Binding ribosomal protein L25 with a nanobody

The site on this target, 50S ribosomal protein L25 from an Alphaproteobacteria bacterium, mixes charge with grease. Its carboxylates are costly to bury without a partner, yet they lie among nonpolar side chains and backbone groups that a binder also has to accommodate.

Target: MSEIKFNSNLRENAGKGAARACRREGRIPAVIYGGKKDAVNISLHPVELEKALDLADFYKSVITVSVNGKNEKVICKDVQFHPVSDMPIHVDFLRK

Starting nanobody: QVQLVESGGGLVQAGGTLKLSCAASGSISGLNGMAWYRQAPGKQRELVASIYRGGDALYADSVKGRFTISKDNAENTLYLRMNSLKPEDTAVYYCKARRIRGRRIYNYWGQGTQVTVSS

Structure prediction before any mutation:
Amino acid sequence: MSEIKFNSNLRENAGKGAARACRREGRIPAVIYGGKKDAVNISLHPVELEKALDLADFYKSVITVSVNGKNEKVICKDVQFHPVSDMPIHVDFLRK
Amino acid sequence: QVQLVESGGGLVQAGGTLKLSCAASGSISGLNGMAWYRQAPGKQRELVASIYRGGDALYADSVKGRFTISKDNAENTLYLRMNSLKPEDTAVYYCKARRIRGRRIYNYWGQGTQVTVSS
């Protein structure tokens, strides 16, 4: 049984400029939403995301995302891939 | 559907160089990404490097600056050039390919090639 966990950092700003800045820093922008709570903008480590994508049933797995030391249980709703490079560029997480 | 065969492993002294190859049974130009993983005795398999279809590469911190991942679409071959090898790099190295079809992620693994770095 594989357990998927992401370490993440909060992103204070949202929008296209903040997401682009996140990627320039070598991180993957993501959002956690749902669960009757406010959405949280975060950044992920690319190596952690690559390891997770290499697991079978990634989109059906329950994932733990650590945000400032507090764990959130989520599922991955979507991964956006760059249409030319196939690099992941954004991740949507839905709270369980 | 995609068969992967690694070669180029062996015994090498610390500080040495080795180049691994991974031959694919079909075209790699349509694969969404390829990677090298390694597994040392008693440890979990870990990502070493990934290369995306567009050619961009991602490296684990432990190998940055020492290893170079590359591919040759015409020869359907993935490479890992390993410089400045350390005993800690001793492991079985596995080639891995990814194909993405919508929400399905297909992973293909090779059988592995042993790399041993003597002190």
């Amino acid at each position: 049984m594989s357990e998927i966990k992401f370490n993440s950092n909060l992103r204070e700003n949202a929008g296209k400029g903040a997401a682009r800045a996140c990627r320039r820093e070598g991180r993957i922008p993501a959002v956690i939403y749902g669960g009757k709570k406010d959405a949280v903008n975060i950044s992920l480590h690319p190596v952690e995301l690559e390891k997770a994508l290499d697991l079978a049933d990634f989109y059906k797995s329950v994932i733990t995302v650590s945000v400032n030391g507090k764990n959130e249980k989520v599922i991955c709703k979507d991964v956006q891939f760059h249409p030319v490079s196939d690099m992941p560029i954004h991740v949507d997480f839905l709270r369980k | 559907q995609v068969q992967l065969v690694e070669s180029g492993g062996g015994l090498v002294q610390a500080g040495g160089t080795l180049k691994l190859s991974c031959a694919a049974s079909g075209s790699i130009s349509g694969l969404n990404g390829m990677a090298w993983y390694r597994q040392a005795p008693g440890k979990q398999r870990e990502l070493v490097a990934s290369i995306y279809r567009g050619g961009d590469a991602l490296y684990a911190d432990s190998v940055k600056g020492r290893f170079t991942i590359s591919k040759d679409n015409a020869e359907n071959t993935l490479y890992l050039r390993m410089n400045s090898l350390k005993p800690e790099d001793t492991a079985v190295y596995y080639c891995k390919a990814r194909r993405i079809r919508g929400r399905r992620i297909y992973n293909y693994w090779g059988q592995g090639t042993q790399v041993t770095v003597s002190s």

Residues are numbered sequentially along each chain, not by an antibody scheme. The site includes the target's Glu50 and Asp54 on a helical stretch, Asp86 in a loop, and nearby Leu53, Tyr59, Phe81 and Met87. Below, target residues are labelled as such, and all others belong to the binder. Every structure and binding effect described here is a computed prediction, not a measurement. Each mutant is built on and compared with the template, the best design up to that point.

Mutant 1. With p.Ile100Phe applied, binding is presumably maintained. In CDR3, Ile100 rests against target Phe81. The phenyl ring keeps that contact and also reaches target Asp86, while framework Leu47 loses touch with target Lys51. The extra bulk seems to fit without a net benefit, and the template is unchanged.

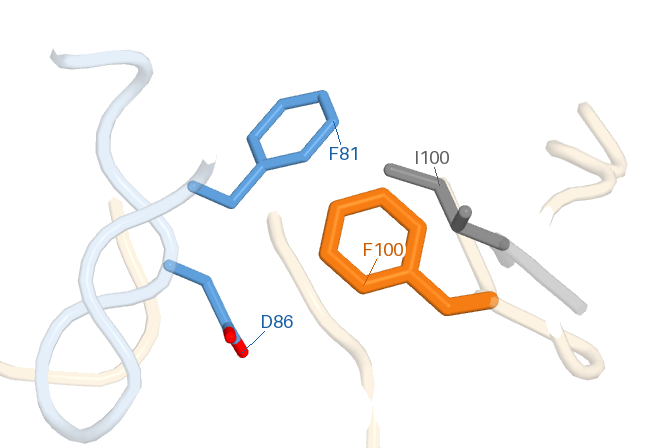
The p.Ile100Phe mutation beside target Phe81 and Asp86, with the old side chain gray, the new one orange and target residues blue. In every panel, a dashed line is a polar contact in that particular model; the discussion ignores those that don't recur across predictions.

Mutant 2. For p.Arg98Lys, predicted binding deteriorates sharply versus the template. Arg98 in CDR3 forms salt bridges with target Glu50 and Asp54, hydrogen-bonds to the target Glu50 backbone and lies against target Leu53. The lysine mutant has no reliable pose. Charge is conserved, so the likely loss is the broad guanidinium group, which can serve several acceptors at once.

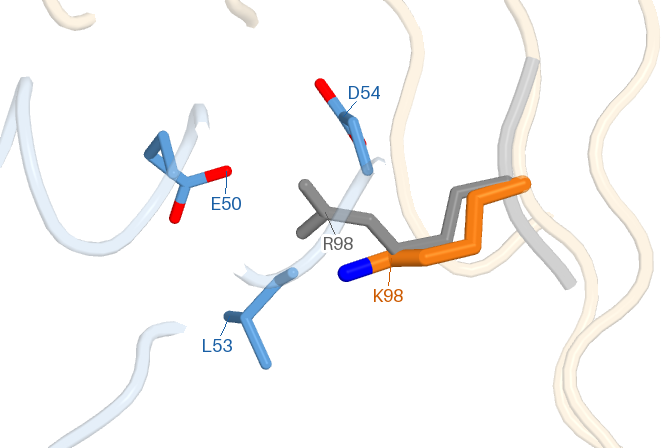
The p.Arg98Lys mutant overlaid on the template's pose, near target Glu50, Leu53 and Asp54.

Mutant 3. With p.Arg103Gly, the binder is expected to grip the target less well. Arg103 in CDR3 lies along target Tyr59 and donates a hydrogen bond to the backbone of target Lys77. Glycine only grazes that tyrosine, suggesting that the long side chain provides both useful packing and a polar anchor.

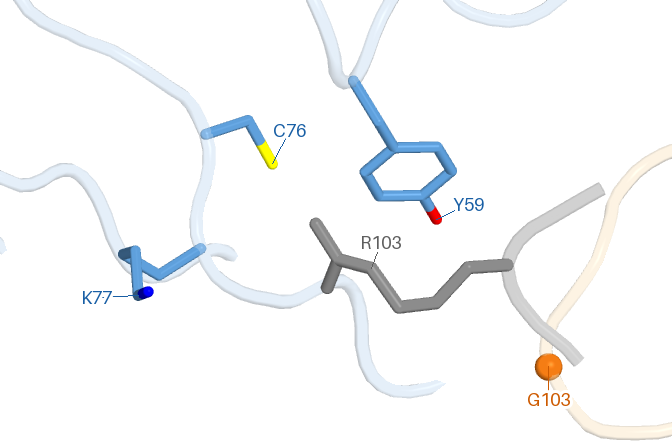
Position 103 in p.Arg103Gly, with target Tyr59, Cys76 and Lys77.

Mutant 4. As a result of p.Arg53Tyr/p.Arg103Pro, much predicted affinity is lost. The pair removes a CDR2 salt bridge to target Asp86 along with the CDR3 contacts to target Tyr59 and Lys77, and the model cannot place the binder with confidence. Proline may also strain the loop, but the two effects cannot be separated.

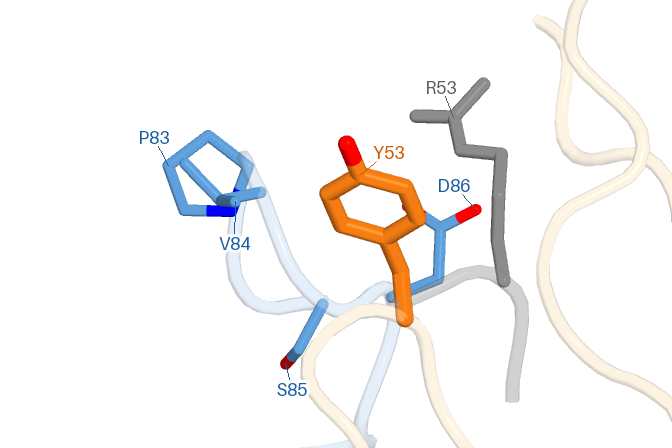
The p.Arg53Tyr mutation beside the target loop from Pro83 to Asp86.

Mutant 5. The p.Asn32Asp mutant should bind less tightly than the template. Asn32 in CDR1 touches target Asp86 and hydrogen-bonds to it, whereas the mutant's pose is uncertain. Aspartate has nearly the same shape, but it replaces a hydrogen-bond donor with a negative charge that probably repels the target's carboxylate.

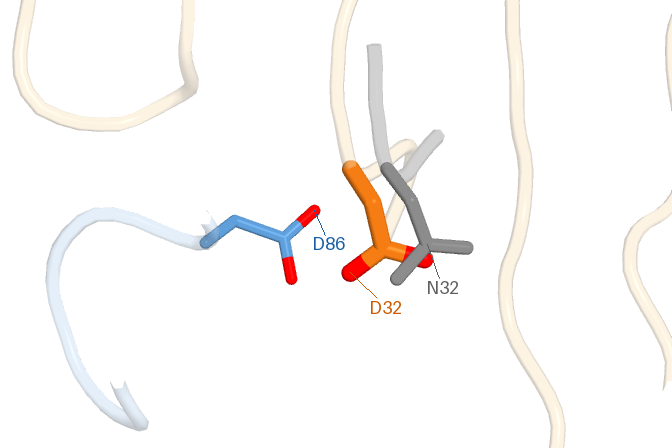
Position 32 in p.Asn32Asp, next to target Asp86.

Mutant 6. For the binder carrying p.Arg104Glu, predicted association is favored over the template. Neither residue makes a stable contact with the target from this CDR3 position, so contacts do not explain the gain. Reversing one charge in an arginine-rich loop might ease internal repulsion, though that is conjecture. This mutant becomes the template.

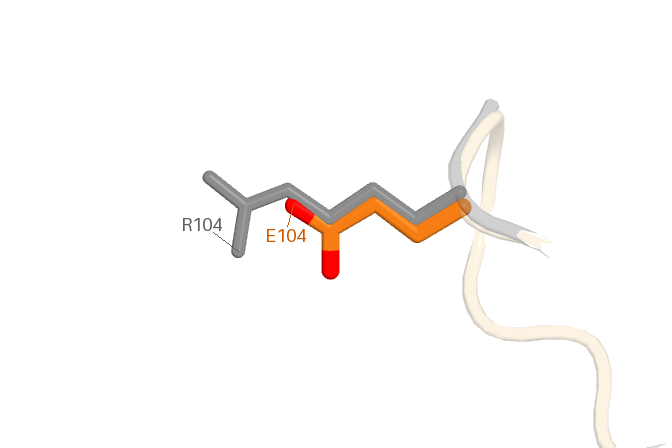
The p.Arg104Glu mutation, with no target residue close enough to draw.

Mutant 7. With p.Leu58Phe applied, binding is presumably much reduced. Leu58 in CDR2 sits against the target helix at Pro46, Val47 and Glu50, and phenylalanine leaves no dependable pose. Both side chains are hydrophobic, which points to shape: a larger, rigid ring may not fit where the branched leucine does.

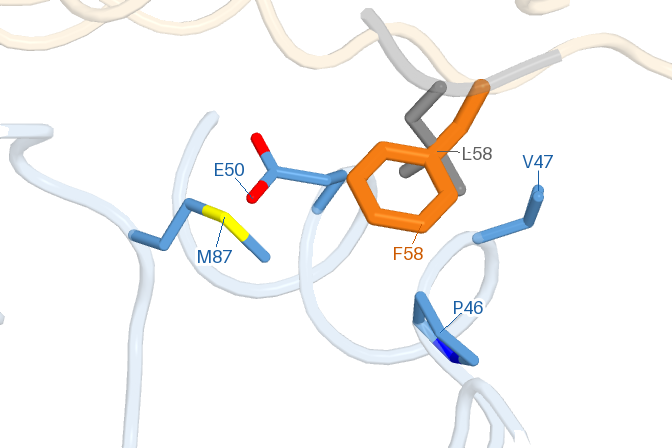
Position 58 in p.Leu58Phe, with target Pro46, Val47, Glu50 and Met87.

Mutant 8. For p.Arg98Tyr, computed binding falls far below the template's, and no convincing complex emerges. Tyrosine offers bulk and a hydroxyl but cannot replace the salt bridges to target Glu50 and Asp54. Together with the lysine result, this suggests that the position needs both arginine's charge and its geometry.

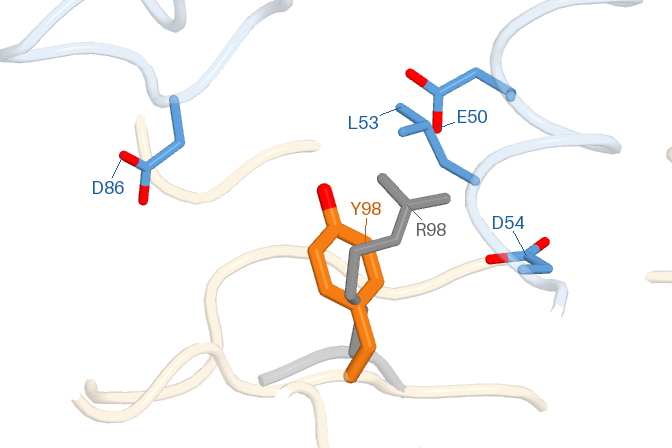
The p.Arg98Tyr mutant overlaid on the template's pose, near target Glu50, Leu53, Asp54 and Asp86.

Mutant 9. With p.Asp56Gly/p.Gly102Tyr, the binder is predicted to grip the target better. In CDR2, Gly56 gives up the aspartate's contact with target Met87, while in CDR3, Tyr102 just brushes target Asp78. Elsewhere, Asn32 trades its earlier contacts with target Asp86 for a hydrogen bond to that residue's backbone, and Leu47 loses a contact with target Val47. Arg53 and Arg103 gain hydrogen bonds to the backbones of target Pro83 and Tyr59, respectively. Removing an acid near an acidic loop may help the binder settle, but neither mutation can be credited alone. Both enter the template.

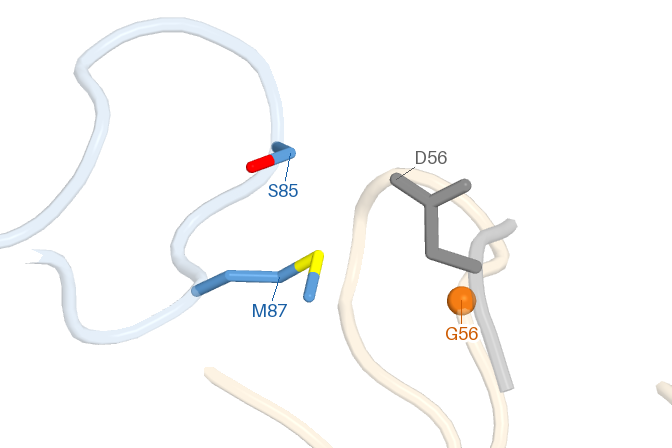
The p.Asp56Gly mutation near target Ser85 and Met87.

Mutant 10. As a result of p.Arg103Lys, predicted affinity is neither gained nor lost. Arg103 now hydrogen-bonds to the backbones of target Tyr59, Cys76 and Lys77. Lysine retains only the bond to target Lys77 but still lies against target Tyr59. A long, positively charged donor appears sufficient here, and the template keeps arginine.

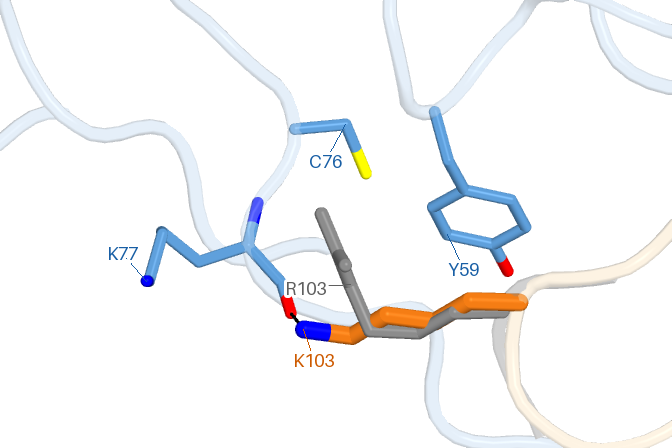
Position 103 in p.Arg103Lys, with target Tyr59, Cys76 and Lys77.

Mutant 11. The p.Tyr52Glu/p.Ile105Trp mutant should bind far less tightly than the template. Tyr52 in CDR2 hydrogen-bonds to target Glu50 and packs against it and target Met87 and Pro88. Ile105 in CDR3 covers target Leu53, Ala56, Phe58 and Tyr59. The mutant adopts a different pose, with Glu52 close to the like charge of target Asp86 and Trp105 making no lasting contact. Repulsion, crowding or both could be responsible.

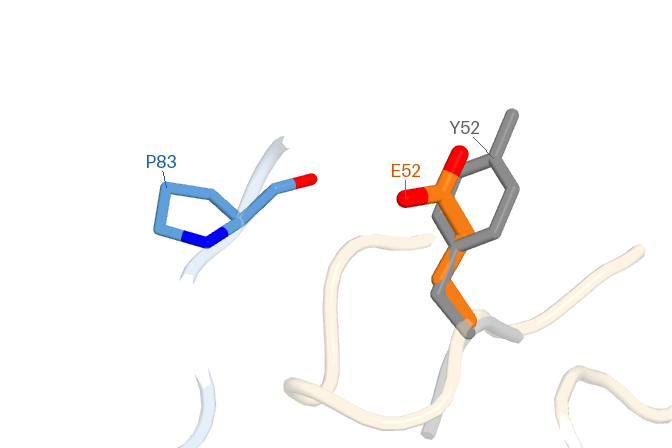
The p.Tyr52Glu mutation near target Pro83, with the old binder overlaid on the new pose.

Mutant 12. For the binder carrying p.Tyr52Trp, modelled association is on par with the template. Tryptophan preserves the hydrogen bond to target Glu50 and all of tyrosine's packing, and extends to target Asp86. Asn32 and Leu58 also pick up contacts with target Asp86 and Val47, respectively. Either aromatic donor seems to serve, so Tyr52 stays.

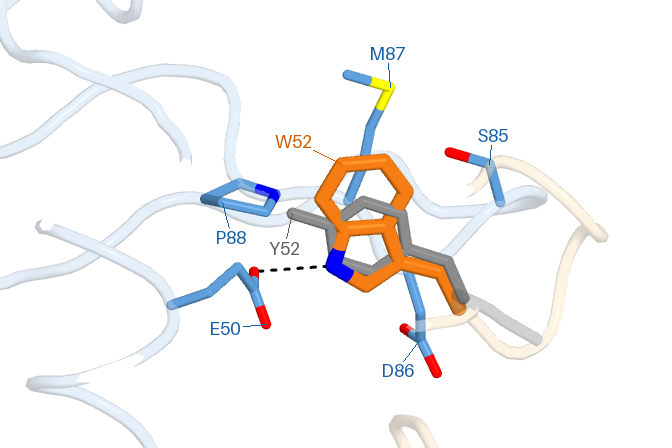
Position 52 in p.Tyr52Trp, with target Glu50, Asp86, Met87 and Pro88.

Mutant 13. With p.Asn32Thr/p.Arg98His applied, binding is presumably greatly reduced, and the pose becomes unreliable. Histidine is shorter than arginine and mostly neutral, making it a poor partner for target Glu50 and Asp54. That fits the other substitutions at 98, though threonine may also forfeit the bond to the target Asp86 backbone.

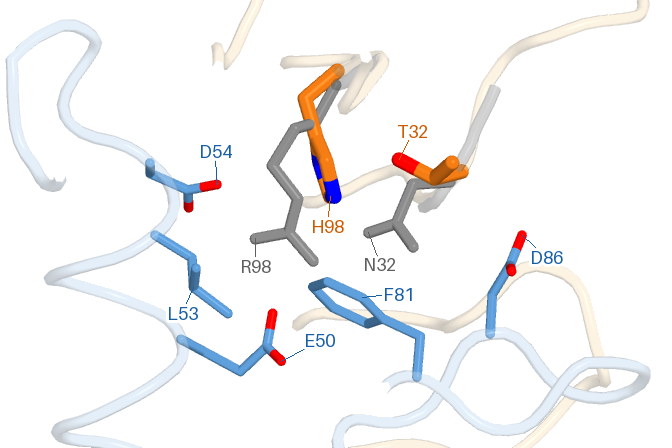
The p.Asn32Thr/p.Arg98His mutant overlaid on the template's pose, near target Glu50, Asp54, Phe81 and Asp86.

Mutant 14. For p.Asn32Lys, predicted binding deteriorates steeply. Lysine packs against target Asp86 and forms a salt bridge with it, replacing asparagine's bond to the backbone, while Ile105 loses contact with target Ala56. These contacts hardly explain so large a drop. Since aspartate also does worse, the position may prefer a compact, neutral amide to either charge.

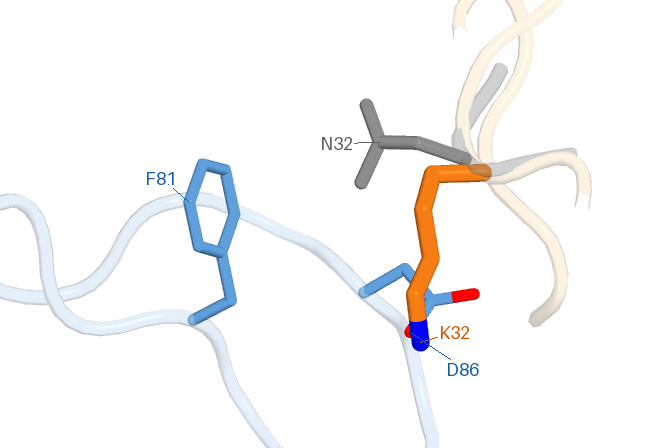
Position 32 in p.Asn32Lys, with target Phe81 and Asp86.

Mutant 15. With p.Arg53Lys, the binder is expected to grip the target about as well. Lysine still leans on target Asp86 but lacks arginine's salt bridge and its hydrogen bonds to the backbones of target Pro83 and Val84. Ile105 adds a contact with target Leu55. The lost polar contacts may be worth little when water can replace them. The template is retained.

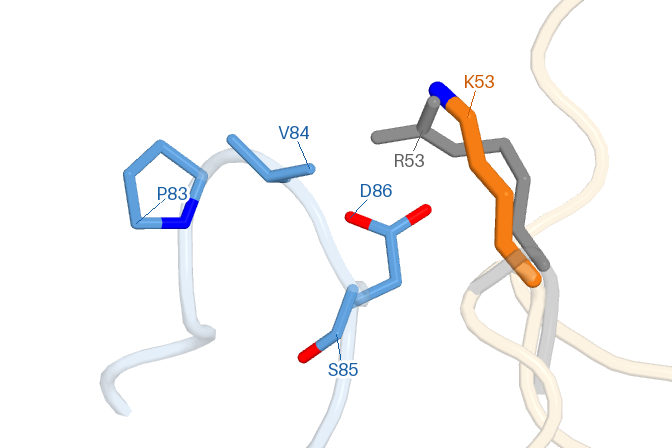
The p.Arg53Lys mutation beside target Pro83, Val84, Ser85 and Asp86.

Mutant 16. As a result of p.Gly54Asn/p.Arg103Ser, a great deal of computed affinity is lost. Gly54 in CDR2 forms a backbone-to-backbone hydrogen bond with target Ser85, which asparagine reduces to a packing contact. Serine still touches target Tyr59 but makes none of Arg103's backbone bonds. Asn32 also loses its bond to target Asp86, although Ile105 reaches target Leu55. Either mutation could account for the decline.

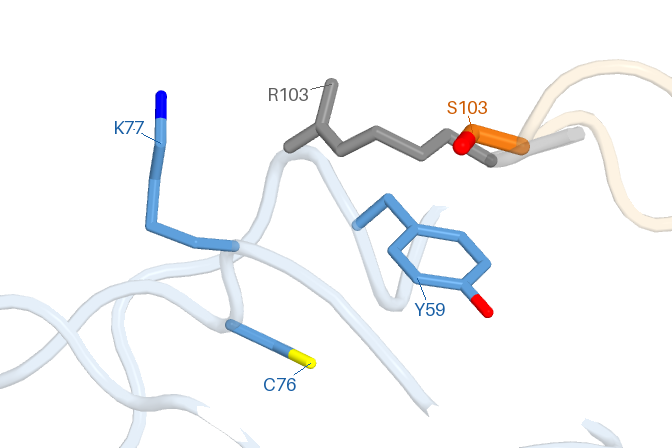
Position 103 in p.Arg103Ser, with target Tyr59, Cys76 and Lys77.

Mutant 17. The p.Asn107Leu mutant should bind more tightly than the template. Asn107 in CDR3 hydrogen-bonds to the backbone of target Asp54. Leucine gives up that bond and nestles against target Asp54, Leu55 and Ala56. Covering this partly nonpolar patch apparently outweighs the polar contact, and Leu107 is carried forward.

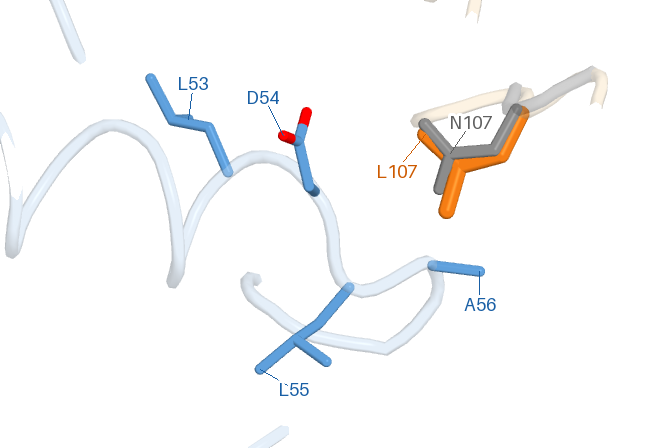
Position 107 in p.Asn107Leu, with target Leu53, Asp54, Leu55 and Ala56.

Mutant 18. For the binder carrying p.Tyr59Val/p.Leu107Tyr, predicted association is strongly disfavored, with no trustworthy pose. The binder's Tyr59 in CDR2 only skims target Val47, whereas Leu107 packs against target Asp54, Leu55 and Ala56. A ring at 107 may be too bulky, but valine at 59 could also disturb the nanobody's own structure.

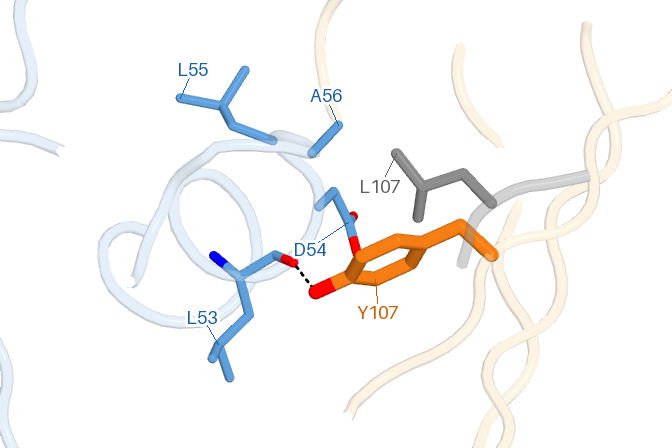
The p.Leu107Tyr mutation beside target Leu53, Asp54, Leu55 and Ala56.

Mutant 19. With p.Asn32Ser/p.Leu107Glu applied, binding is presumably far weaker, and the binder's placement is uncertain. Glutamate would replace nonpolar packing with a negative charge beside target Asp54, and serine may be too short to reach the target Asp86 backbone. The share due to each is unknown.

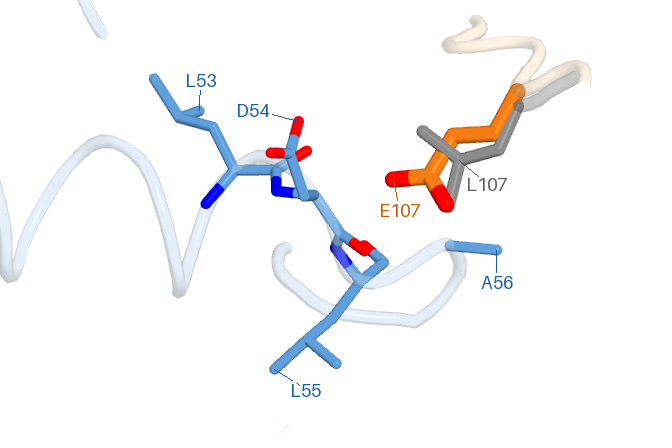
The p.Leu107Glu mutation near target Leu53, Asp54, Leu55 and Ala56, with the mutant overlaid on the template's pose.

The best design overall is mutant 17, which carries p.Asp56Gly/p.Gly102Tyr/p.Arg104Glu/p.Asn107Leu. Its interface is modelled with confidence, and it is predicted to bind far better than the starting nanobody.

Final nanobody: QVQLVESGGGLVQAGGTLKLSCAASGSISGLNGMAWYRQAPGKQRELVASIYRGGGALYADSVKGRFTISKDNAENTLYLRMNSLKPEDTAVYYCKARRIRYREIYLYWGQGTQVTVSS

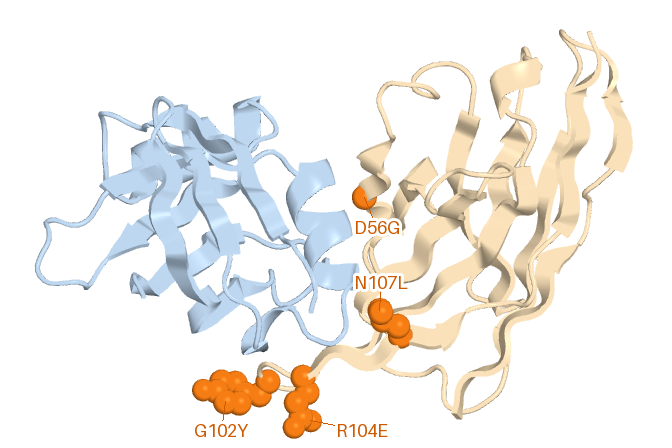
The final complex, with the target pale blue, the binder pale orange and side chains that differ from the start as orange spheres.

For this target, the predictions favor arginine at binder position 98, bridging target Glu50 and Asp54. Tyr37 and Lys96, neither of them varied, also engage target Asp54. Around that charged center they favor an aromatic donor at 52, either tyrosine or tryptophan, and leucine at 58 and 107. Ile105 covers the neighboring hydrophobic patch, and isoleucine or phenylalanine at 100 meets target Phe81. Positions 53 and 103 accept arginine or lysine. Asn32 and Gly54 hold the backbone of the target's Ser85–Asp86 loop, although the need for Gly54, like that for Ile105, is not tested alone. Glu104 and the Gly56/Tyr102 pair are worth keeping despite little direct contact.

The predictions argue against replacing Arg98, even with lysine, against either charge at 32, against phenylalanine at 58 and against stripping the side chain from 103. Acids at 52 or 107 and large rings at 105 or 107 are also suspect, but that evidence comes only from double mutants.